# A minibinder against a YbaK domain protein

A tyrosine on an accessible β-strand marked the site, offering a binder both an aromatic ring to lean on and a backbone to pair with. It belonged to the target, a YbaK/aminoacyl-tRNA synthetase-associated domain-containing protein from Gammaproteobacteria.

Target sequence: MSLHARNLALLEEHAIAYREVSHEAVLDYPTAHVVRQRFGLRGVESKSLFLRLKDGTYAMLVTLEGARADWSQLKALLGTRPSVASDEELVRLTGCVPQCACPLGHAEDIVLLVDEAIFRHDYLIYSPGPPERTLEVATADLARLLPQLPNRVLHYRSG

Starting minibinder, 79 residues: RRVPVFDILRATPSKEERLKVIRAFIANPRTKMMETPLREFYETGIPGGTTLYASPALIRRVFAAAGVEPSDEVERLLQ

Structure prediction before any mutation:
């Protein structure tokens, strides 16, 4: 099952309503903003960063566009300072496209670090894998989803 | 299984009932993000490159909130 199919199945299996739009490839935030305006998307833009730990395990940081990673907090949460995983690792281990890291749908051994700031907004916009697709989902539904995931979920605070 | 919201609306025979159902989707915080494509669909009949998903249970709550009885075809789609 593709990363895209896994993301849609995840939402549907948990009865989470969503909007998906099809568009040209989005690999940067200016293009994401053009797509947002074109389709009248309401959600805040997500940012995902794939991280490698020294013990050879991985984490996905799920935060908001414009947020800077707090590396000392990441070290405290993970027990060791992570590095940004390579594009090769991202593709091989998650099926994401470089510059288009997807926040959800990952194997259970990938730790999720989820930014609490996301939940101050009503809707989140994120890629379900393909750079040509964008999902929009209520953050209240995502908050309900996270504790049901098999992944370890850690709470991260930007700002 | 997937329940396409546009198919539910097509299967609701009255334009007045479709509008009530659309308004109920827009009033529901879990589906309010669907407003733009729902209004465009109401006016043009065209989904515009958008997929809208809601669970059968949520769709039934929306119909109840709208005061609209699901048609036989809507009931089949929700099975």
């Amino acid at each position: 099952m593709s990363l895209h199919a896994r993301n849609l199945a995840l939402l549907e299996e948990h009865a989470i309503a969503y909007r998906e739009v099809s568009h040209e490839a989005v690999l940067d935030y200016p293009t994401a903003h053009v797509v947002r305006q074109r389709f009248g998307l309401r959600g805040v833009e997500s940012k995902s960063l794939f991280l490698r730990l020294k013990d050879g395990t991985y984490a996905m940081l799920v935060t908001l566009e414009g947020a800077r990673a707090d590396w000392s907090q990441l070290k405290a949460l993970l027990g060791t300072r992570p590095s940004v995983a390579s594009d090769e690792e991202l593709v091989r281990l998650t099926g994401c496209v470089p510059q288009c890291a997807c926040p959800l749908g990952h194997a259970e051994d990938i730790v999720l670090l989820v930014d609490e700031a996301i939940f101050r907004h009503d809707y989140l916009i994120y890629s379900p894998g393909p750079p040509e697709r964008t999902l929009e989902v209520a953050t209240a539904d995502l908050a309900r989803l996270l504790p049901q995931l098999p992944n370890r979920v850690l709470h991260y605070r930007s700002g | 299984r997937r329940v396409p919201v546009f198919d539910i609306l097509r299967a609701t025979p009255s334009k007045e009932e479709r509008l009530k159902v659309i308004r109920a989707f827009i009033a529901n915080p879990r589906t309010k993000m669907m407003e733009t494509p729902l209004r465009e669909f109401y006016e043009t009949g065209i989904p515009g490159g958008t997929t809208l998903y809601a669970s059968p249970a949520l769709i039934r709550r929306v119909f109840a909130a709208a005061g609209v009885e699901p048609s036989d075809e809507v009931e089949r789609l929700l099975q």

Every structure and outcome described here was computed, and none rests on a binding measurement.

In the starting model, the binder's first strand paired with the target's Tyr18 and Glu20, while its third helix and the preceding loop lay against the target's Arg42, Tyr123 and Asp141. Each design was made by mutating the best binder so far, called the incumbent, and was compared with it.

## Design 1: R2L

The binder's Arg2, in the N-terminal loop, only grazed the target's Glu12 and Tyr18. With leucine in its place, the design was superior by the score and became the incumbent. Leu2 nestled against the target's Glu12, Ala15, Ile16 and Tyr18, while the binder's Tyr53 gave up its packing with Glu12 and Ile16. A compact hydrophobic side chain probably suited this largely nonpolar patch better than a long, charged one.

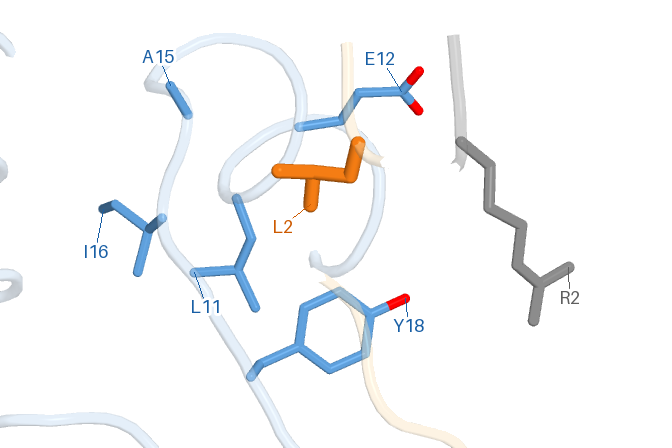
R2L is shown with the old side chain in gray, the new one in orange, and the target's Leu11, Glu12, Ala15, Ile16 and Tyr18 in blue. In every panel, a dashed line is a polar contact in that particular model; only those that persist from model to model count as bonds in the text.

## Design 2: L52K and Y53W

Both mutations fell in the binder's first strand, where Leu52 rested on the target's Arg19, and Tyr53 met the target's Tyr18 through packing and backbone pairing. The result was far inferior by the score and was set aside. No reliable binding arrangement emerged. Lysine may have been repelled by Arg19, although its effect could not be separated from that of the bulkier tryptophan.

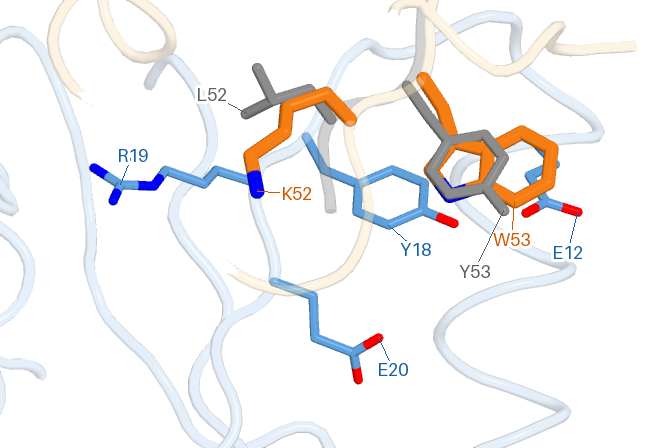
L52K and Y53W appear with the target's Glu12, Tyr18, Arg19 and Glu20.

## Design 3: Y53L

Here the binder's Tyr53, the strand partner of the target's Tyr18, was changed alone. Leucine proved inferior by the score, so tyrosine stayed. Both the backbone pairing and the packing against Tyr18 survived, leaving no evident explanation among the contacts.

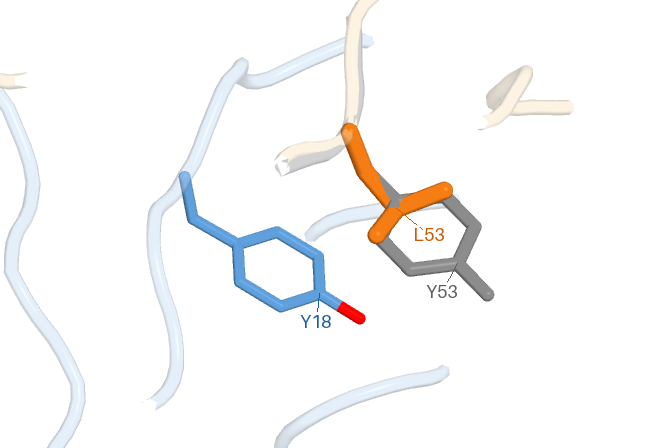
Y53L is drawn beside the target's Tyr18.

## Design 4: R30Y

The binder's loop residue Arg30 lay against the target's Ala140 and Asp141, forming a salt bridge with the latter but also approaching the positively charged Arg144. The tyrosine variant was about level by the score and was not adopted. Tyr30 kept the packing and shed both charge interactions, so the lost attraction and the relieved repulsion may have roughly cancelled.

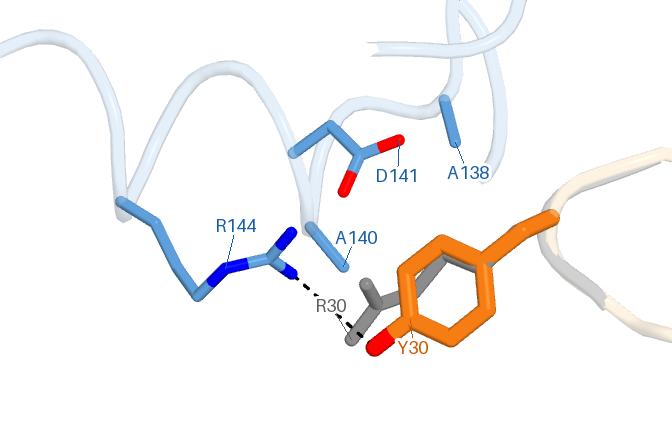
R30Y is shown among the target's Ala138, Ala140, Asp141 and Arg144.

## Design 5: K32G and Y53R

Lys32, in the binder's third helix, sat near the like charge of the target's Arg42, while the binder's Tyr53 paired with and leaned on the target's Tyr18. Replacing both gave a design superior by the score, and the pair was carried forward.

The backbone of Gly32 hydrogen-bonded to the target's Arg42 and Tyr123. Arg53 preserved the contacts with Tyr18 and added a salt bridge to the target's Glu12, which also gained a hydrogen bond from the backbone of the binder's Leu2. Better charge matching at both places was a plausible cause, but neither mutation could be credited alone.

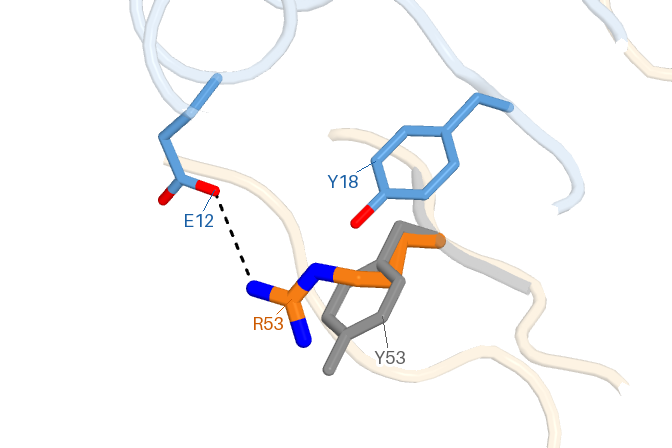
Y53R is drawn with the target's Glu12 and Tyr18.

## Design 6: L2Y and M33V

The binder's Leu2 covered the target patch of Glu12, Ala15, Ile16 and Tyr18, and Met33 reached from the third helix to the target's Tyr18, Tyr123 and Glu136. By the score, the double mutant was far inferior, and the incumbent stood. The variant could not be placed on the target with confidence. Tyrosine may have been too large for the patch, or valine, which is short and poorly suited to helices, may have failed to fill methionine's space.

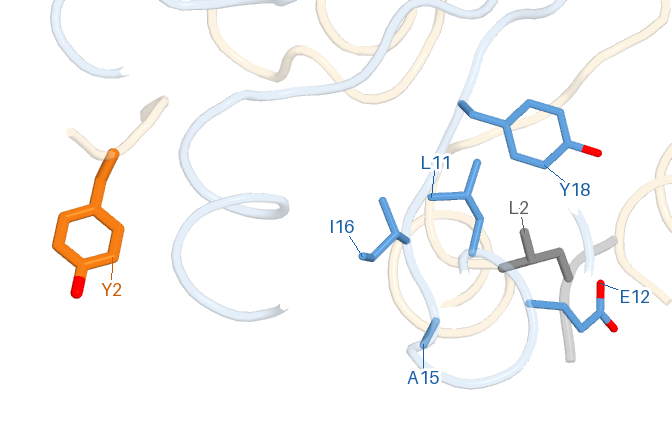
L2Y, laid onto the earlier design's pose, appears with the target's Leu11, Glu12, Ala15, Ile16 and Tyr18.

## Design 7: R1H

Arg1, at the tip of the binder's N-terminal loop, made only glancing contact with the target's Glu12. Histidine left the design essentially unchanged by the score, and arginine was retained. His1 was just as loosely engaged, suggesting that this terminal side chain contributed little.

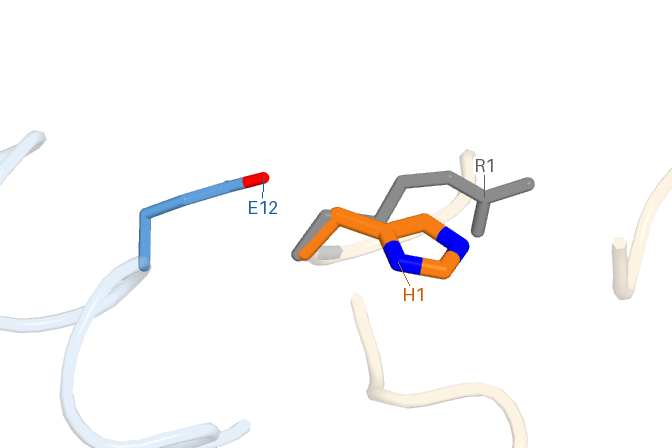
R1H is shown near the target's Glu12.

## Design 8: L52R

This mutation put arginine in place of the binder's Leu52, the strand residue lying on the target's Arg19. The design was far inferior by the score and was dropped. The binder adopted a different pose, in which Arg52 formed a salt bridge with the target's Asp109, packed against its Leu93 and hydrogen-bonded to that residue's backbone. As with lysine in Design 2, a positive charge beside Arg19 probably disfavored the original arrangement. An attractive new contact therefore need not mean a better complex.

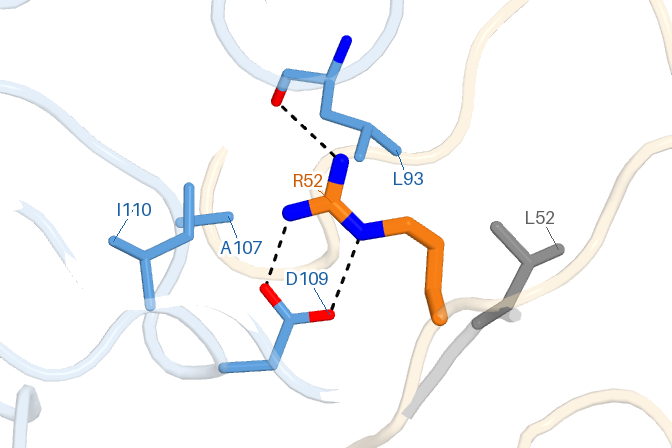
L52R, with the old binder laid onto the new pose, is drawn beside the target's Leu93, Ala107, Asp109 and Ile110.

## Design 9: P29I and M34R

The binder's loop residue Pro29 hydrogen-bonded through its backbone to the target's Tyr123, and Met34 in the third helix brushed the target's Ala17 and Tyr18. Together the mutations were far inferior by the score, and neither was kept. The prediction yielded no dependable pose. Losing proline may have loosened the loop, or arginine may have been poorly accommodated where a nonpolar methionine had been.

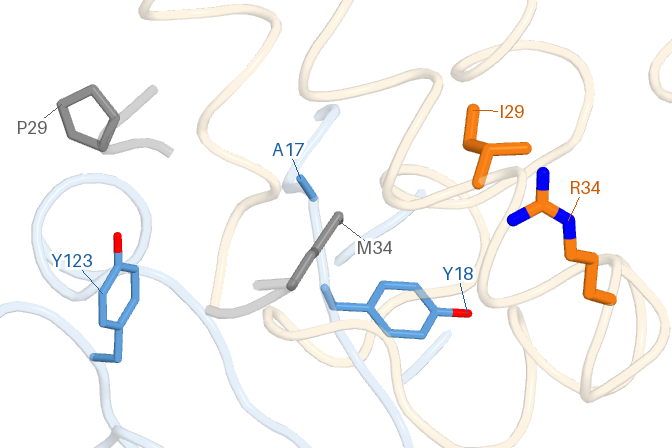
P29I and M34R, laid onto the earlier design's pose, appear with the target's Ala17, Tyr18 and Tyr123.

## Design 10: A54G and L58P

Ala54, in the loop after the binder's first strand, and Leu58, in its fourth helix, each lightly touched the target's Ala17. This variant came out far inferior by the score and was discarded. Gly54 still skimmed Ala17, whereas Pro58 had no lasting target contact. The binder's Gly49 gained backbone pairing with the target's Ser22, but its Thr50 lost hydrogen bonds to the target's Arg19 and Glu20. A proline in a helix, a more flexible loop, or both may have unsettled the structure supporting the strand.

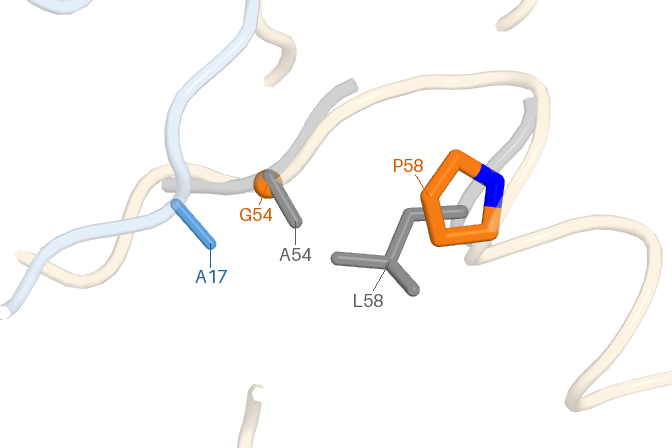
A54G and L58P are shown with the target's Ala17.

## Design 11: L2K and R53I

The binder's Leu2 and Arg53 both engaged the target's Glu12 and Tyr18, with Leu2 also covering Ala15 and Ile16. The incumbent remained, as the new design was far inferior by the score. Lys2 kept only its packing against Glu12, and Ile53 held on to Tyr18 without the salt bridge. Contacts also shifted at the binder's Met33 and Thr50. The loss of nonpolar coverage and of the charge pair probably mattered, in unknown proportions.

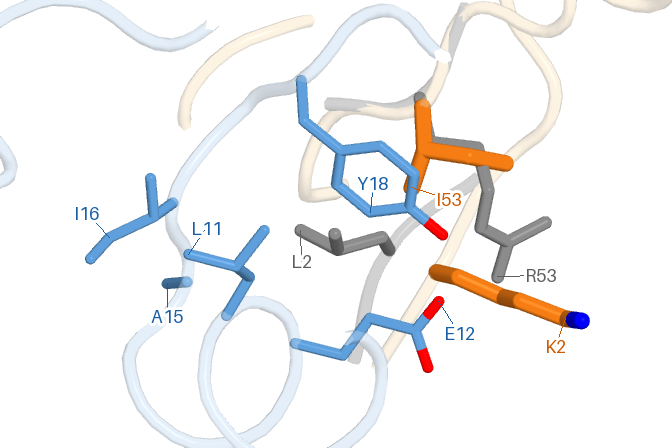
L2K and R53I are drawn with the target's Leu11, Glu12, Ala15, Ile16 and Tyr18.

## Design 12: P4T

Pro4, in the binder's N-terminal loop, had no persistent contact with the target. Threonine there was far inferior by the score, and proline was retained. The variant's placement became uncertain, which direct contacts could not explain. Proline's rigid backbone may have helped to organize the loop that presented the binder's Leu2.

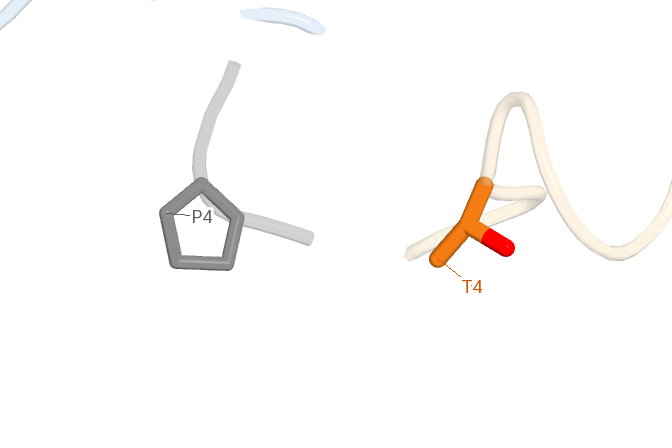
P4T is laid onto the earlier design's pose, with no target residue close enough to be drawn.

## Design 13: P29W and A54V

Two binder loop residues were enlarged: Pro29, whose backbone bonded to the target's Tyr123, and Ala54, at the fringe of the target's Ala17. The outcome was far inferior by the score, leaving the incumbent in place. No trustworthy pose was found. The resemblance to Design 9 suggested a structural role for Pro29, although a second mutation clouded each comparison.

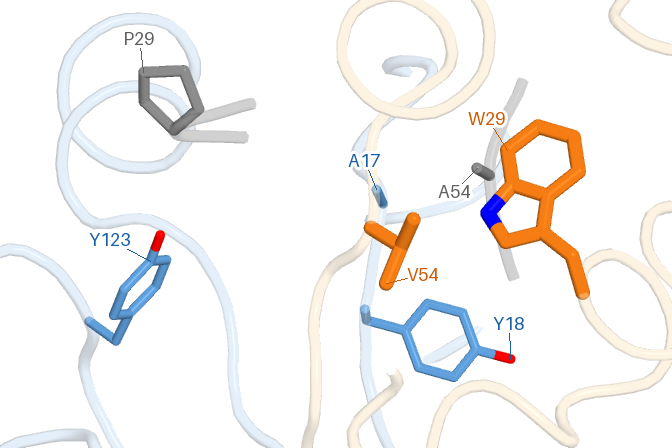
P29W and A54V, laid onto the earlier design's pose, appear with the target's Ala17, Tyr18 and Tyr123.

## Design 14: G49I and R53W

The binder's loop residue Gly49 scarcely met the target's Val21 and Ser22, while its Arg53 bridged to the target's Glu12 and paired with Tyr18. The combination was inferior by the score and went no further. Ile49 reached the target's Phe39, and Trp53 maintained the Tyr18 contacts, but Glu12 lost both the salt bridge and its hydrogen bond to the binder's Leu2. The added nonpolar contact apparently did not repay these polar losses.

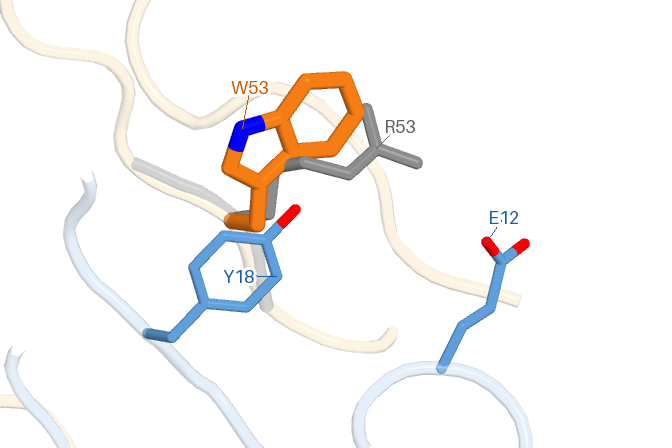
R53W is shown beside the target's Glu12 and Tyr18.

## Design 15: P37A

Pro37, in the binder's third helix, pressed against the target's Arg19. Alanine made the design superior by the score, and it became the incumbent.

Ala37 itself hardly reached Arg19, but its neighbors became more engaged. The backbone of the binder's Met33 hydrogen-bonded to Arg19, and the binder's Thr36 bonded to Arg19 and to the backbone of the target's Phe39. Meanwhile, the binder's Thr50 released its bonds to the target's Arg19 and Glu20. Removing the proline ring may have relaxed the helix or made room for Arg19 to approach it.

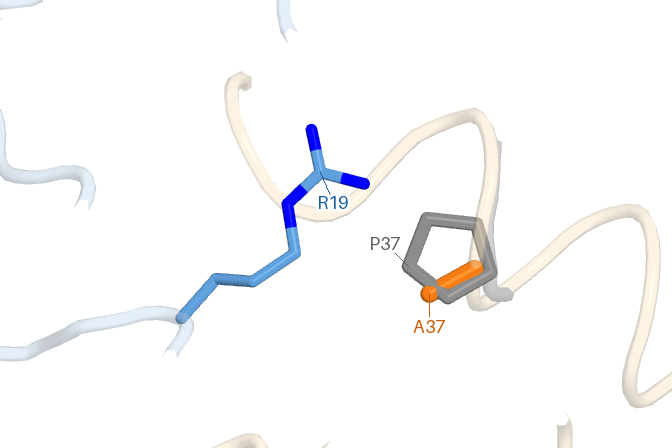
P37A is drawn next to the target's Arg19.

## Design 16: L2N and P29W

These mutations replaced the binder's Leu2, on the patch beside the target's Tyr18, and its Pro29, bonded to the target's Tyr123. Far inferior by the score, the design was not retained. It had no well-defined position on the target. Polar asparagine was probably a poor substitute for leucine, but P29W had also appeared in Design 13 and could have been responsible.

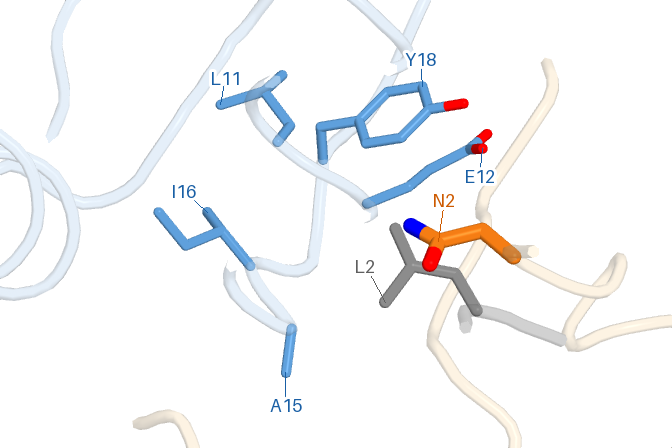
L2N, laid onto the earlier design's pose, appears with the target's Leu11, Glu12, Ala15, Ile16 and Tyr18.

## Design 17: E35I and A54T

Glu35, in the binder's third helix, formed a salt bridge with the target's Arg42, and the binder's Ala54 lay just within reach of the target's Ala17. This pair was far inferior by the score, and the incumbent held. Ile35 made only marginal contact with Arg42, Thr54 remained peripheral, and the binder's Met33 lost its backbone bond to the target's Arg19. The missing salt bridge was a likely contributor, though a branched side chain at position 54 may also have strained the loop.

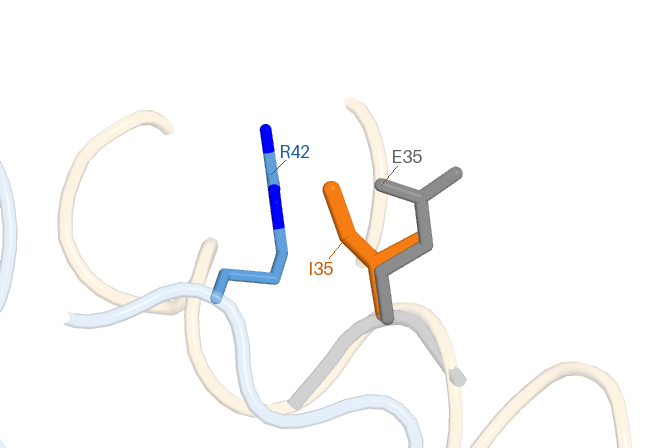
E35I is shown with the target's Arg42.

## What the target wants from a binder

Design 15 was the best overall and was far superior to the start by the score. It carried R2L, K32G, P37A and Y53R, and its interface was predicted with confidence.

Final sequence: RLVPVFDILRATPSKEERLKVIRAFIANPRTGMMETALREFYETGIPGGTTLRASPALIRRVFAAAGVEPSDEVERLLQ

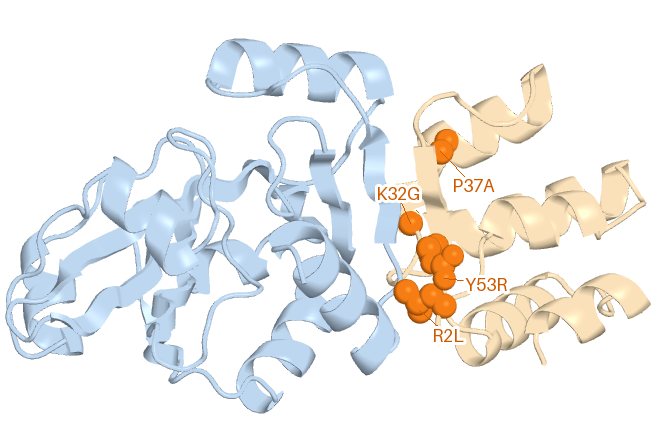
The final complex is shown with the target in pale blue, the binder in pale orange, and the side chains that differ from the start as orange spheres.

The predictions favored a binder that extended the target's sheet, with the backbones of binder residues 49, 51 and 53 pairing with the target's Ser22, Glu20 and Tyr18. Around this pairing, the best model used medium-sized nonpolar side chains: Leu2 on the target's Ala15 and Ile16, Leu52 on its Arg19, and Met33 against its Tyr18 and Tyr123.

The favored charges complemented the target, with the binder's Arg53 facing Glu12 and its Glu35 facing Arg42. Small residues at binder positions 32 and 37 accompanied hydrogen bonding from the third helix, including Thr36, to the target's Arg19, Arg42 and Tyr123. Binder positions 1 and 30 each tolerated the one substitution tried.

The predictions disfavored a positive charge at binder position 52 and threonine in place of Pro4. They also disfavored designs that replaced the binder's Leu2, Pro29, Met33, Glu35 or Ala54, or put proline in its fourth helix, although that evidence came only from paired mutations.